The target is the transcriptional regulator SlyA from Shimia, and the binder is a nanobody.

Target sequence: MAKSPKIFLLMNRAHAAMTRAVEQKTQALAGLSMPQLGVLALLSQKDGQAVSDMAQALSMRKSSLSGLIDRMGERGFVRRMRGAEDGRIVRIFLEPSALDLVRRVDPLVRTANARLLDGFTEAEQAVIGRFLMHIADQAEEIIAAVPVSEQEKAE

Starting nanobody, with residues numbered straight through from the first: QVQLVESGGGSVQAGGSLRLSCAASGQTDSIGYMGWFRQAPGKEREGVAALNTYSGRTYYADSVKGRFTVSLDNAKNTVYLQMNSLKPEDTALYYCAALLVFYKPRRLGNGYNYWGQGTQVTVSA

A model of the two together, with the target as the first chain:
């Protein structure tokens, strides 16, 4: 009987491999890092998002995201705008050049995703998606509930 | 972008049943969560039911547990709200909402990315 997969190790290795491979492709095509692709992906779905919401979505510190946004702004890809009623809320918008960039990169990303899923049936792909979202939603609660010792399980 | 269109509202007597539908269209592959909300006149909008579109996990407001069931038809990109044992207090404008997979679940809380126009449910005594 095969041993259970070591989720922590396998996910870390998979994420690192995918990130490096995508960055090499998009660096060659457009000079983009993985976090920059994340920003483009979020804003292409819904423009004008608050920096705090984007930082949460990308699992980045707000300060790190702000620096990334500055660098993307220097390239003419995004712009910052402050709310008229609350100047503390900064929202990020795509510039036209970023829309052109998304159009160039999107086919690459879609093809890569399809190729990564190649060799798995539709049912298997559904389970993969279910598992990843289950972990994303529930891991904190599941791990927090793990007893510190076997004696805490009330033997 | 995502568009949400609710249907299935109407008038029904107390104790009756209705099934609401919410058809999602556009860039739906990034939707991770769907929710149903309602707003009665003079009241704040409240979450009724929510569903993780990948895992199938569901959440319900205490006031509707056991009476309402949320479900998903992936083939049609449609979420349903089956409402049984309806009460006059269930009378409200019902909204469908969608949250992108990039965000942590809001469950029954506000803060969803996309909203439908709403469908009226009226329950008479």
């Amino acid at each position: 009987m095969a041993k259970s997969p070591k989720i922590f190790l396998l996910m870390n290795r998979a994420h690192a491999a995918m990130t490096r491979a995508v960055e090499q492709k998009t660096q060659a095509l457009a000079g983009l890092s993985m976090p920059q692709l994340g920003v483009l992906a979020l804003l292409s779905q819904k423009d004008g998002q608050a920096v705090s919401d984007m930082a949460q979505a990308l699992s980045m510190r707000k300060s790190s995201l702000s620096g990334l946004i500055d660098r993307m702004g220097e390239r003419g890809f995004v712009r910052r705008m402050r709310g008229a009623e609350d100047g503390r809320i900064v929202r990020i918008f795509l510039e036209p050049s970023a829309l052109d960039l998304v159009r160039r990169v999107d086919p690459l990303v879609r093809t890569a995703n399809a190729r990564l899923l190649d060799g798995f049936t539709e049912a298997e792909q559904a389970v993969i998606g279910r598992f990843l979202m289950h972990i994303a939603d529930q891991a904190e609660e599941i791990i927090a509930a793990v007893p510190v010792s076997e004696q805490e399980k009330a033997e | 972008q995502v568009q949400l269109v609710e249907s299935g509202g109407g008038s029904v007597q107390a104790g009756g049943s209705l099934r609401l539908s919410c058809a999602a269209s556009g860039q739906t592959d990034s939707i991770g969560y769907m929710g149903w909300f309602r707003q009665a006149p003079g009241k704040e909008r409240e979450g009724v039911a929510a569903l993780n579109t990948y895992s199938g996990r569901t959440y319900y407001a205490d006031s509707v547990k056991g009476r309402f069931t949320v479900s998903l038809d992936n083939a049609k990109n449609t979420v349903y709200l089956q409402m049984n044992s309806l009460k006059p207090e269930d009378t409200a404008l019902y909204y469908c909402a969608a949250l992108l997979v990039f965000y942590k679940p809001r469950r029954l809380g506000n803060g969803y990315n996309y909203w439908g126009q709403g469908t009226q449910v009226t329950v008479s005594a």

The structures and the binding verdicts below are all computed; none of them has been measured.

The first round makes the edit Phe102Tyr in the binder's third loop, CDR3. In the template, here the starting design, Phe102 lies against the target's Leu42 and Gln45, both on a helix. Adding a hydroxyl to the ring leaves predicted affinity about where it was, and the template stays. Tyr102 still rests on Leu42 but no longer on Gln45. Probably the aromatic ring does most of the work here, and the new hydroxyl finds no partner to repay it.

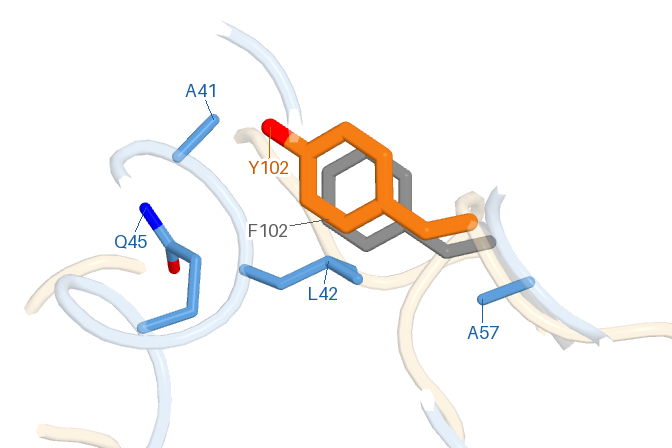
Binder edit Phe102Tyr near target residues Ala41, Leu42, Gln45 and Ala57, with the old side chain in gray, the new one in orange and the target's residues in blue. Dashes in these pictures mark polar contacts in a single prediction; only those that persist from model to model count as bonds in the text.

The next round turns to the second loop, CDR2, with Tyr54Val. Tyr54 covers the target's Gly129 and Met133. The variant is a far poorer predicted binder, and the template is kept. The model finds no dependable placement for it, so there are no new contacts to read. A likely reason is size: valine is much smaller than tyrosine and has no ring to spread over Met133.

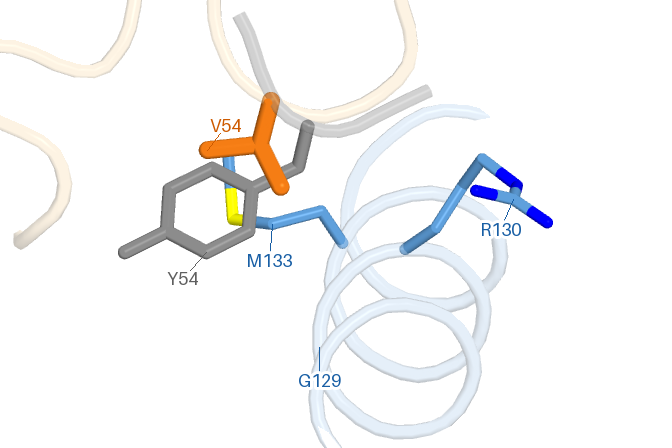
Binder edit Tyr54Val near target residues Gly129, Arg130 and Met133.

Four edits now arrive together: Gln27His, Ser30Tyr and Tyr33Met in the first loop, CDR1, and Ser55Lys in CDR2. Tyr33 is the main contact among them, resting on the target's Met133 and Asp137 and hydrogen bonding to Asp137. Gln27 and Ser30 only graze the Gln45 region, and Ser55 only grazes Arg130. Predicted affinity falls, and the template does not change. The docked arrangement is no longer reliable. Methionine cannot make tyrosine's hydrogen bond, and Lys55 brings a positive charge close to Arg130; either could contribute, but the round cannot separate them.

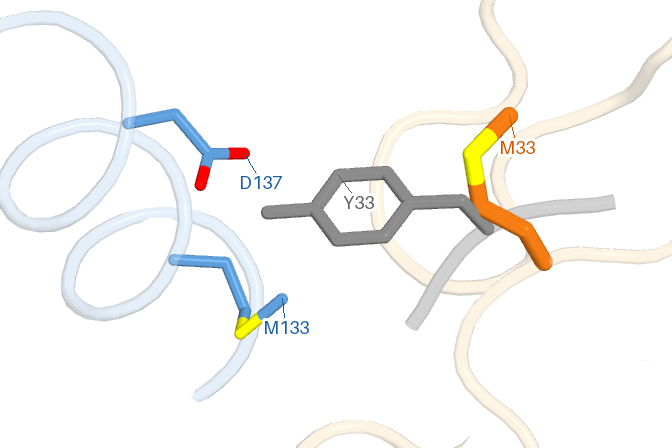
Binder edit Tyr33Met near target residues Met133 and Asp137.

Asn52Tyr is the next edit, again in CDR2. Asn52 is a small polar residue that hydrogen bonds to the target's Asp137. With tyrosine there, predicted affinity drops steeply, and the template stands. No trustworthy pose remains. Tyrosine can also hydrogen bond, so the trouble is more likely its bulk in a place that suits a compact side chain.

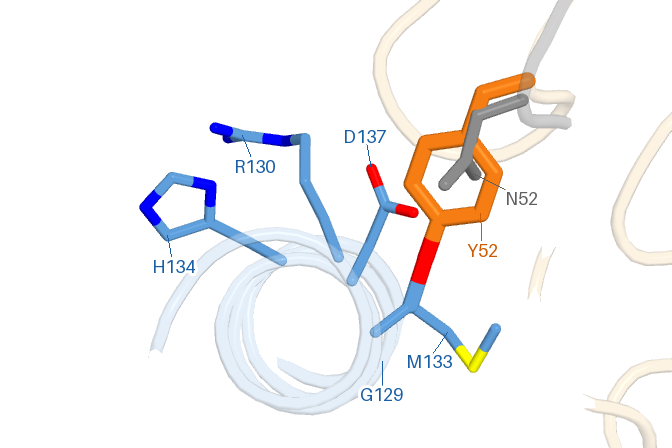
Binder edit Asn52Tyr near target residues Gly129, Arg130, Met133, His134 and Asp137.

Ser30Thr, in CDR1, is a gentle edit: it keeps the hydroxyl and adds one methyl group. Ser30 has only a marginal contact with the target's Gln45. The variant is predicted to bind about as well as the template, which is retained. Thr30 now both hydrogen bonds to Gln45 and rests against it, yet the prediction does not move. Extra contact at the rim of an interface may simply be worth little.

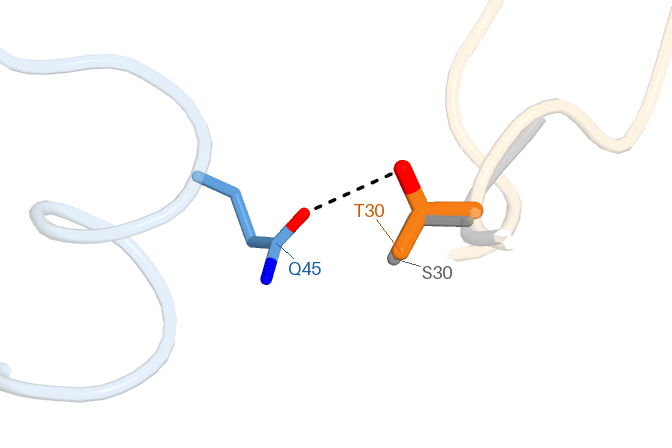
Binder edit Ser30Thr near target residue Gln45.

Tyr103Phe returns to CDR3 and removes a hydroxyl. Tyr103 hydrogen bonds to the target's Gln49 and lies against Ala57. The edited design is a better predicted binder and becomes the new template. Phe103 rests on both Gln49 and Ala57. Elsewhere, the binder's Tyr59 and Arg107 gain polar contacts with Asp137, including a salt bridge from Arg107, while Asn52 loses its bond to that residue. The likely lesson is that a plain ring suits this partly nonpolar spot better than a hydroxyl that must be kept satisfied.

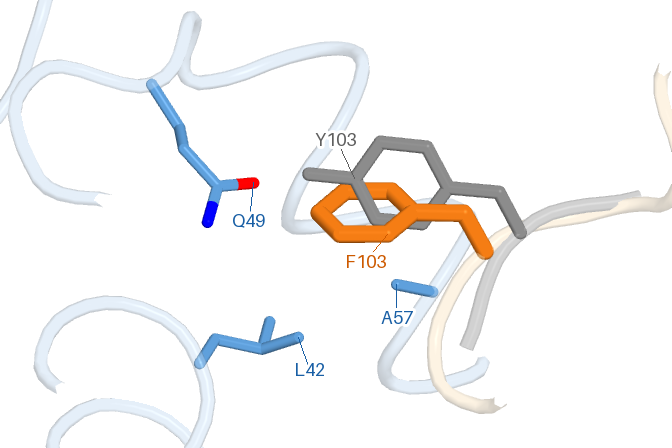
Binder edit Tyr103Phe near target residues Leu42, Gln49 and Ala57.

The following round combines Tyr33Phe in CDR1, Arg57His in CDR2, and Phe102Trp and Gly111Asp in CDR3. In the template, Tyr33 lies on Met133 and Asp137, Arg57 on Gln138, and Phe102 on Leu42 and Gln45, while Gly111 has no steady contact with the target. Predicted affinity rises, and all four edits are carried forward. Trp102 now spreads over Ala41, Leu42 and Leu58 and hydrogen bonds to Gln45. Phe33 keeps only Asp137, His57 has light contact with Asp137 and Gln138, and Asp111 still touches nothing steadily. Asn52 gains a hydrogen bond to the backbone of Met133. Tryptophan's larger surface is a plausible contributor, but the gain belongs to the set.

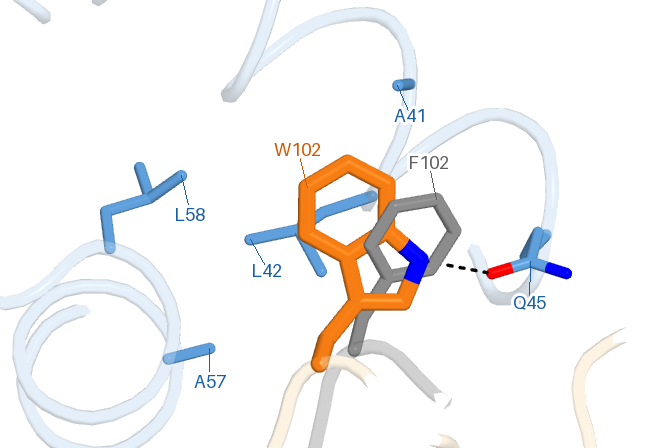
Binder edit Phe102Trp near target residues Ala41, Leu42, Gln45, Ala57 and Leu58.

Two CDR3 edits follow, Leu100Glu and Phe103Ala. Leu100 just reaches the target's Gln45, whereas Phe103 sits against Asp53 and Ala57. The pair makes a far poorer predicted binder, and the template remains. The model cannot place the loop with any confidence. Alanine removes the whole ring at 103, and glutamate puts a charge where a greasy side chain had been; the first looks the heavier loss given the contacts, though the two were not tested apart.

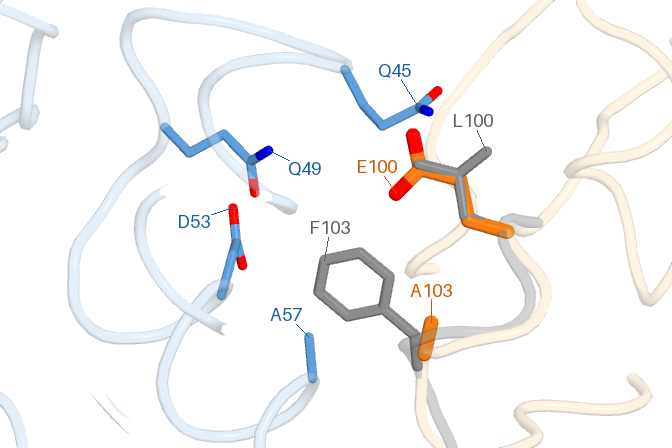
Binder edits Phe103Ala and Leu100Glu near target residues Gln45, Gln49, Asp53 and Ala57.

Asn52Ser revisits CDR2 with a smaller polar residue. In the current template, Asn52 hydrogen bonds to the backbone of the target's Met133. Predicted affinity falls sharply, and the edit is dropped. Again no settled pose emerges. Serine is polar but shorter, so it probably cannot reach what asparagine reaches. Taken with the tyrosine result, this position seems particular about size as well as polarity.

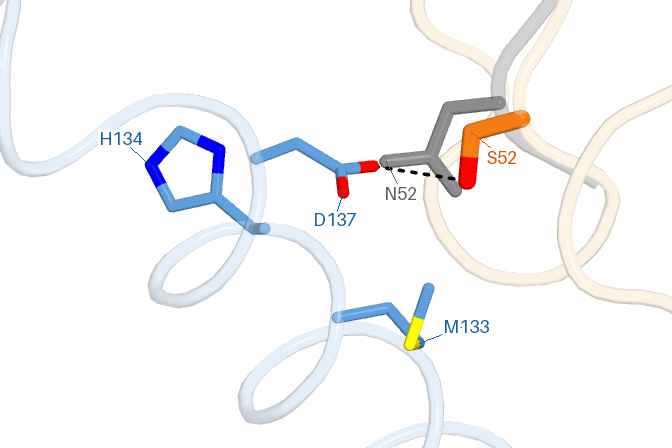
Binder edit Asn52Ser near target residues Met133, His134 and Asp137.

Ser55Ala, three residues further along CDR2, removes a hydroxyl from a side chain that rests on the target's His134. The result is a better predicted binder, and it becomes the template. Ala55 keeps the contact with His134. Nearby, His57 now lies on His134 and hydrogen bonds to Asp137 and Gln138, while the binder's Gln1 and Tyr114 each lose a contact. Serine's hydroxyl had no recorded bond to the target, so losing it probably costs little and spares it from being buried unsatisfied.

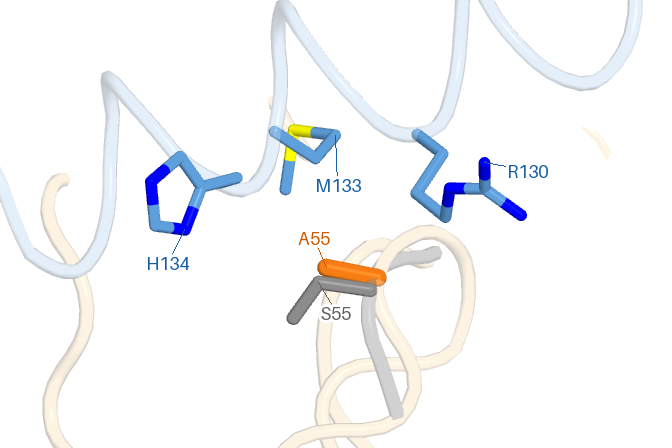
Binder edit Ser55Ala near target residues Arg130, Met133 and His134.

Gly32Leu puts a side chain on a CDR1 glycine that only brushes the target's Met133. The variant is a far poorer predicted binder, and the template is unchanged. Leu32 does rest on Met133, but Asn52 loses its hydrogen bond to that residue's backbone, and Trp102 loses Leu58. The added bulk probably disturbs neighbors that matter more than the contact it brings.

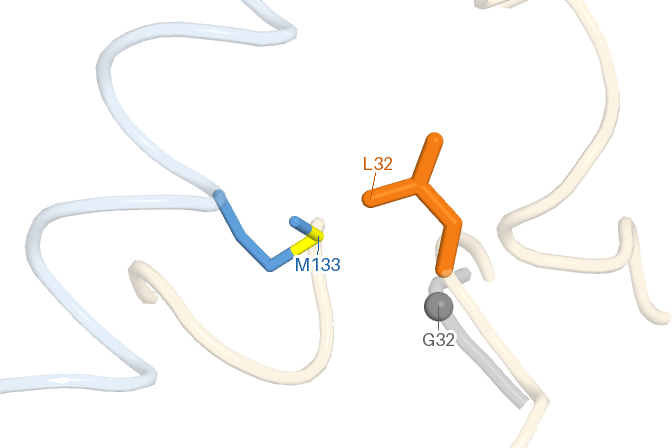
Binder edit Gly32Leu near target residue Met133.

Gly32Phe and Trp102Val are tried together. Gly32 is the same lightly placed glycine; Trp102 covers Ala41, Leu42 and Leu58 and hydrogen bonds to Gln45. Predicted affinity falls a long way, and neither edit is kept. Phe32 lies on Met133, Ala136 and Asp137, but Val102 retains only Leu42 and Gln45, and His57 loses its hydrogen bonds to Asp137 and Gln138. A larger surface at 32 does not make up for the damage, which may come from either edit.

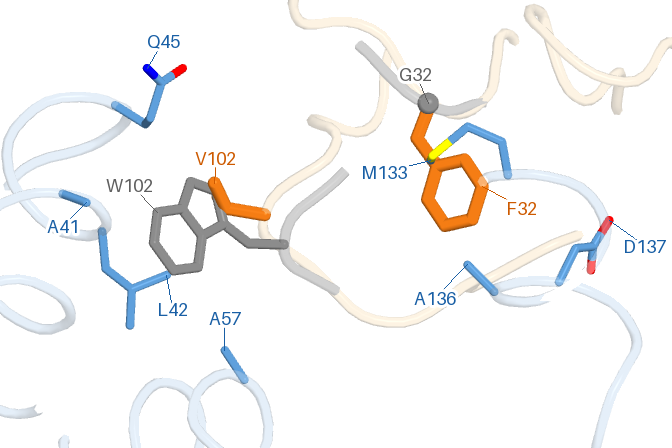
Binder edits Trp102Val and Gly32Phe near target residues Ala41, Leu42, Gln45, Ala57, Met133, Ala136 and Asp137.

Another group joins Gly32Val, Asn52Val, His57Gln and Arg107Lys. Asn52 bonds to Asp137 and the backbone of Met133; His57 bonds to His134, Asp137 and Gln138; Arg107 forms salt bridges with Asp137 and Glu141. The combination is a far poorer predicted binder, and the template holds. It yields no pose worth interpreting. Valine at 52 cannot hydrogen bond through its side chain, which fits the earlier losses there, but the round assigns no blame to any single edit.

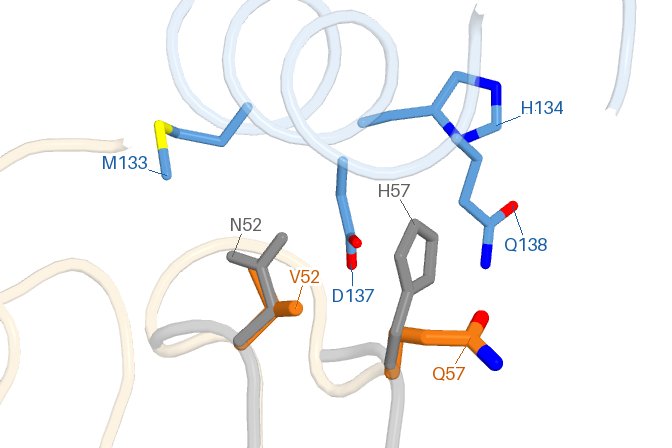
Binder edits His57Gln and Asn52Val, laid onto the earlier design's pose, near target residues Met133, His134, Asp137 and Gln138.

Tyr54Val is tested again, now on the improved template, where Tyr54 still covers Gly129 and Met133. Predicted affinity falls, though less drastically than on the starting design, and the template stays. This time the pose holds: Val54 touches Met133 but not Gly129, Ala55 picks up Met133, and Asn52 loses its bond to the Met133 backbone. The smaller side chain probably leaves part of this patch uncovered.

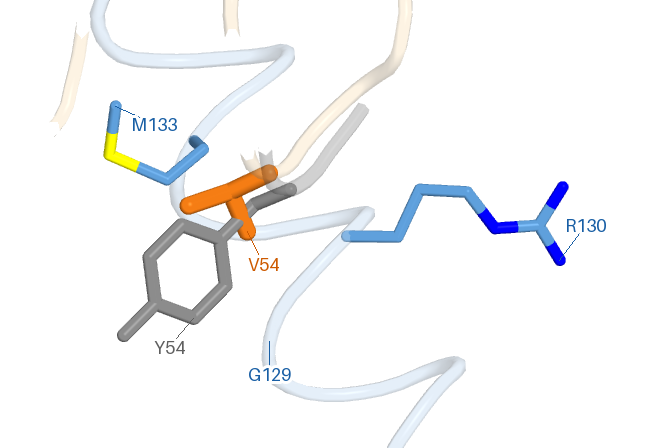
Binder edit Tyr54Val, on the later template, near target residues Gly129, Arg130 and Met133.

Tyr54Phe keeps the ring at that position and removes only the hydroxyl. The template's Tyr54 has the same two neighbors, Gly129 and Met133. The prediction is essentially level, so the template is not replaced. Phe54 rests on both residues just as tyrosine does. Set beside the valine results, this suggests that the ring matters and the hydroxyl does not.

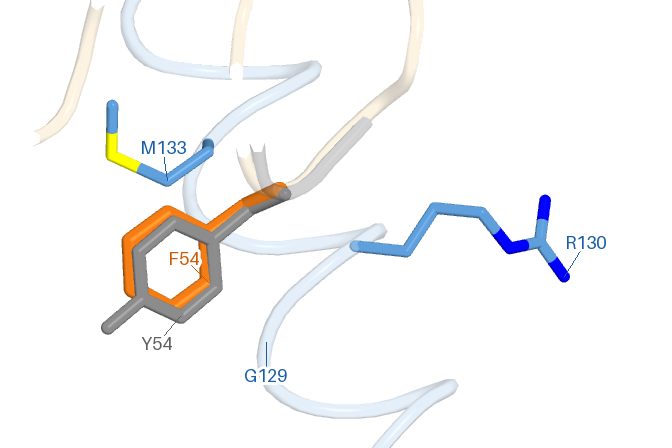
Binder edit Tyr54Phe near target residues Gly129, Arg130 and Met133.

His57Arg restores the starting residue in CDR2. His57 hydrogen bonds to His134, Asp137 and Gln138 and lies against His134 and Gln138. The two versions come out nearly equal in predicted affinity, and the template keeps its histidine. Arg57 rests only on Gln138, and Asn52 loses its bond to Asp137. The contacts alone would suggest a decline, so they do not explain the tie.

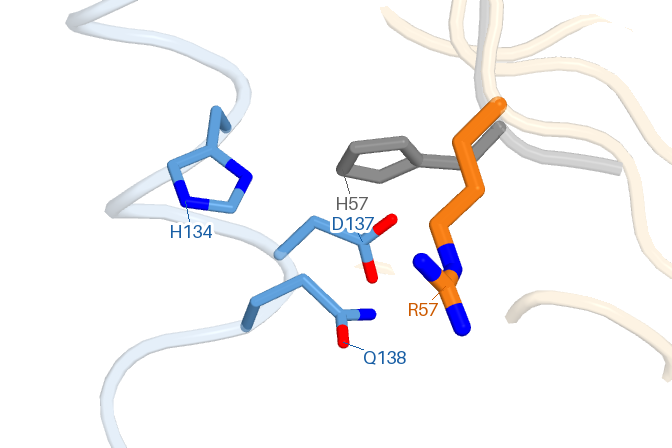
Binder edit His57Arg near target residues His134, Asp137 and Gln138.

Ile31Leu in CDR1 and Tyr114Phe in CDR3 come as a pair. Ile31 has no steady contact with the target, while Tyr114 hydrogen bonds to the backbone of Gln45. The pair is a better predicted binder, and both edits enter the template. Leu31 still touches nothing steadily; Phe114 gives up the hydrogen bond and rests on Lys46. Phenylalanine may gain by having no hydroxyl to satisfy, but a share for Leu31 cannot be excluded.

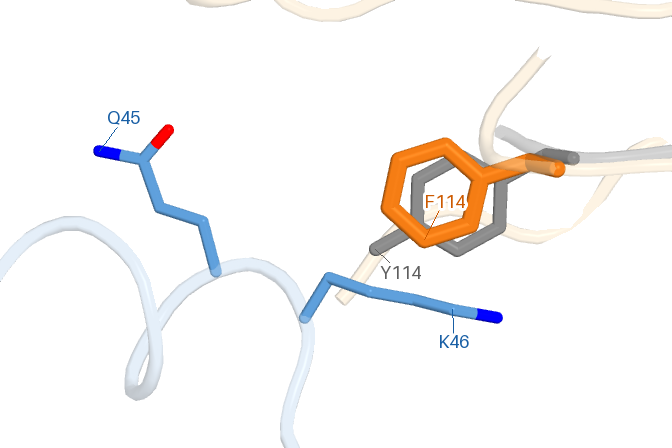
Binder edit Tyr114Phe near target residues Gln45 and Lys46.

That design is the overall best, and it is predicted to bind far better than the starting one.

Final design: QVQLVESGGGSVQAGGSLRLSCAASGQTDSLGFMGWFRQAPGKEREGVAALNTYAGHTYYADSVKGRFTVSLDNAKNTVYLQMNSLKPEDTALYYCAALLVWFKPRRLGNDYNFWGQGTQVTVSA

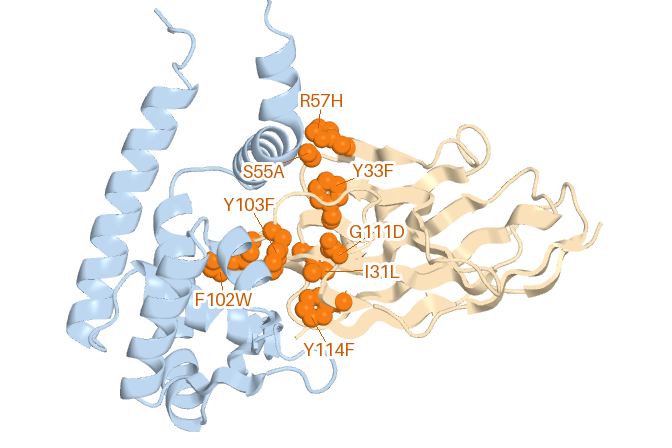
The whole final complex, with the target in pale blue, the binder in pale orange and the side chains that differ from the start as orange spheres.

The predictions favor a binder that sets aromatic rings into the target's nonpolar patches and surrounds them with well-placed polar groups. In CDR3, position 103 favors phenylalanine over tyrosine against Leu42, Asp53 and Ala57. Position 102 accepts phenylalanine or tyrosine about equally, and tryptophan, which covers more of Gly38, Ala41, Leu42 and Leu58, belongs to an improved set. Trimming either position to a small side chain appears only in combinations that do much worse. In CDR2, position 54 needs a ring over Gly129 and Met133, with or without a hydroxyl.

The polar side of the site centers on Asp137. Asparagine at 52 is the clearest requirement: tyrosine and serine each fail badly alone, and valine fails in company. Position 57 tolerates histidine or arginine. Arg107 suits the acidic pair Asp137 and Glu141, although its replacement by lysine was never tested alone.

Small residues matter too. Position 55 favors alanine over serine beside His134, and lysine there appears only in a weaker set. Glycine at 32 is best left alone: leucine is strongly unfavorable by itself, and phenylalanine and valine appear only in poor combinations. Phenylalanine at 33 and 114 came with successful groups, so both are reasonable choices rather than proven ones. The things to avoid are bulk at 32, any change in size or polarity at 52, and the loss of a ring at 54. A new contact is not a gain in itself if it unsettles these positions.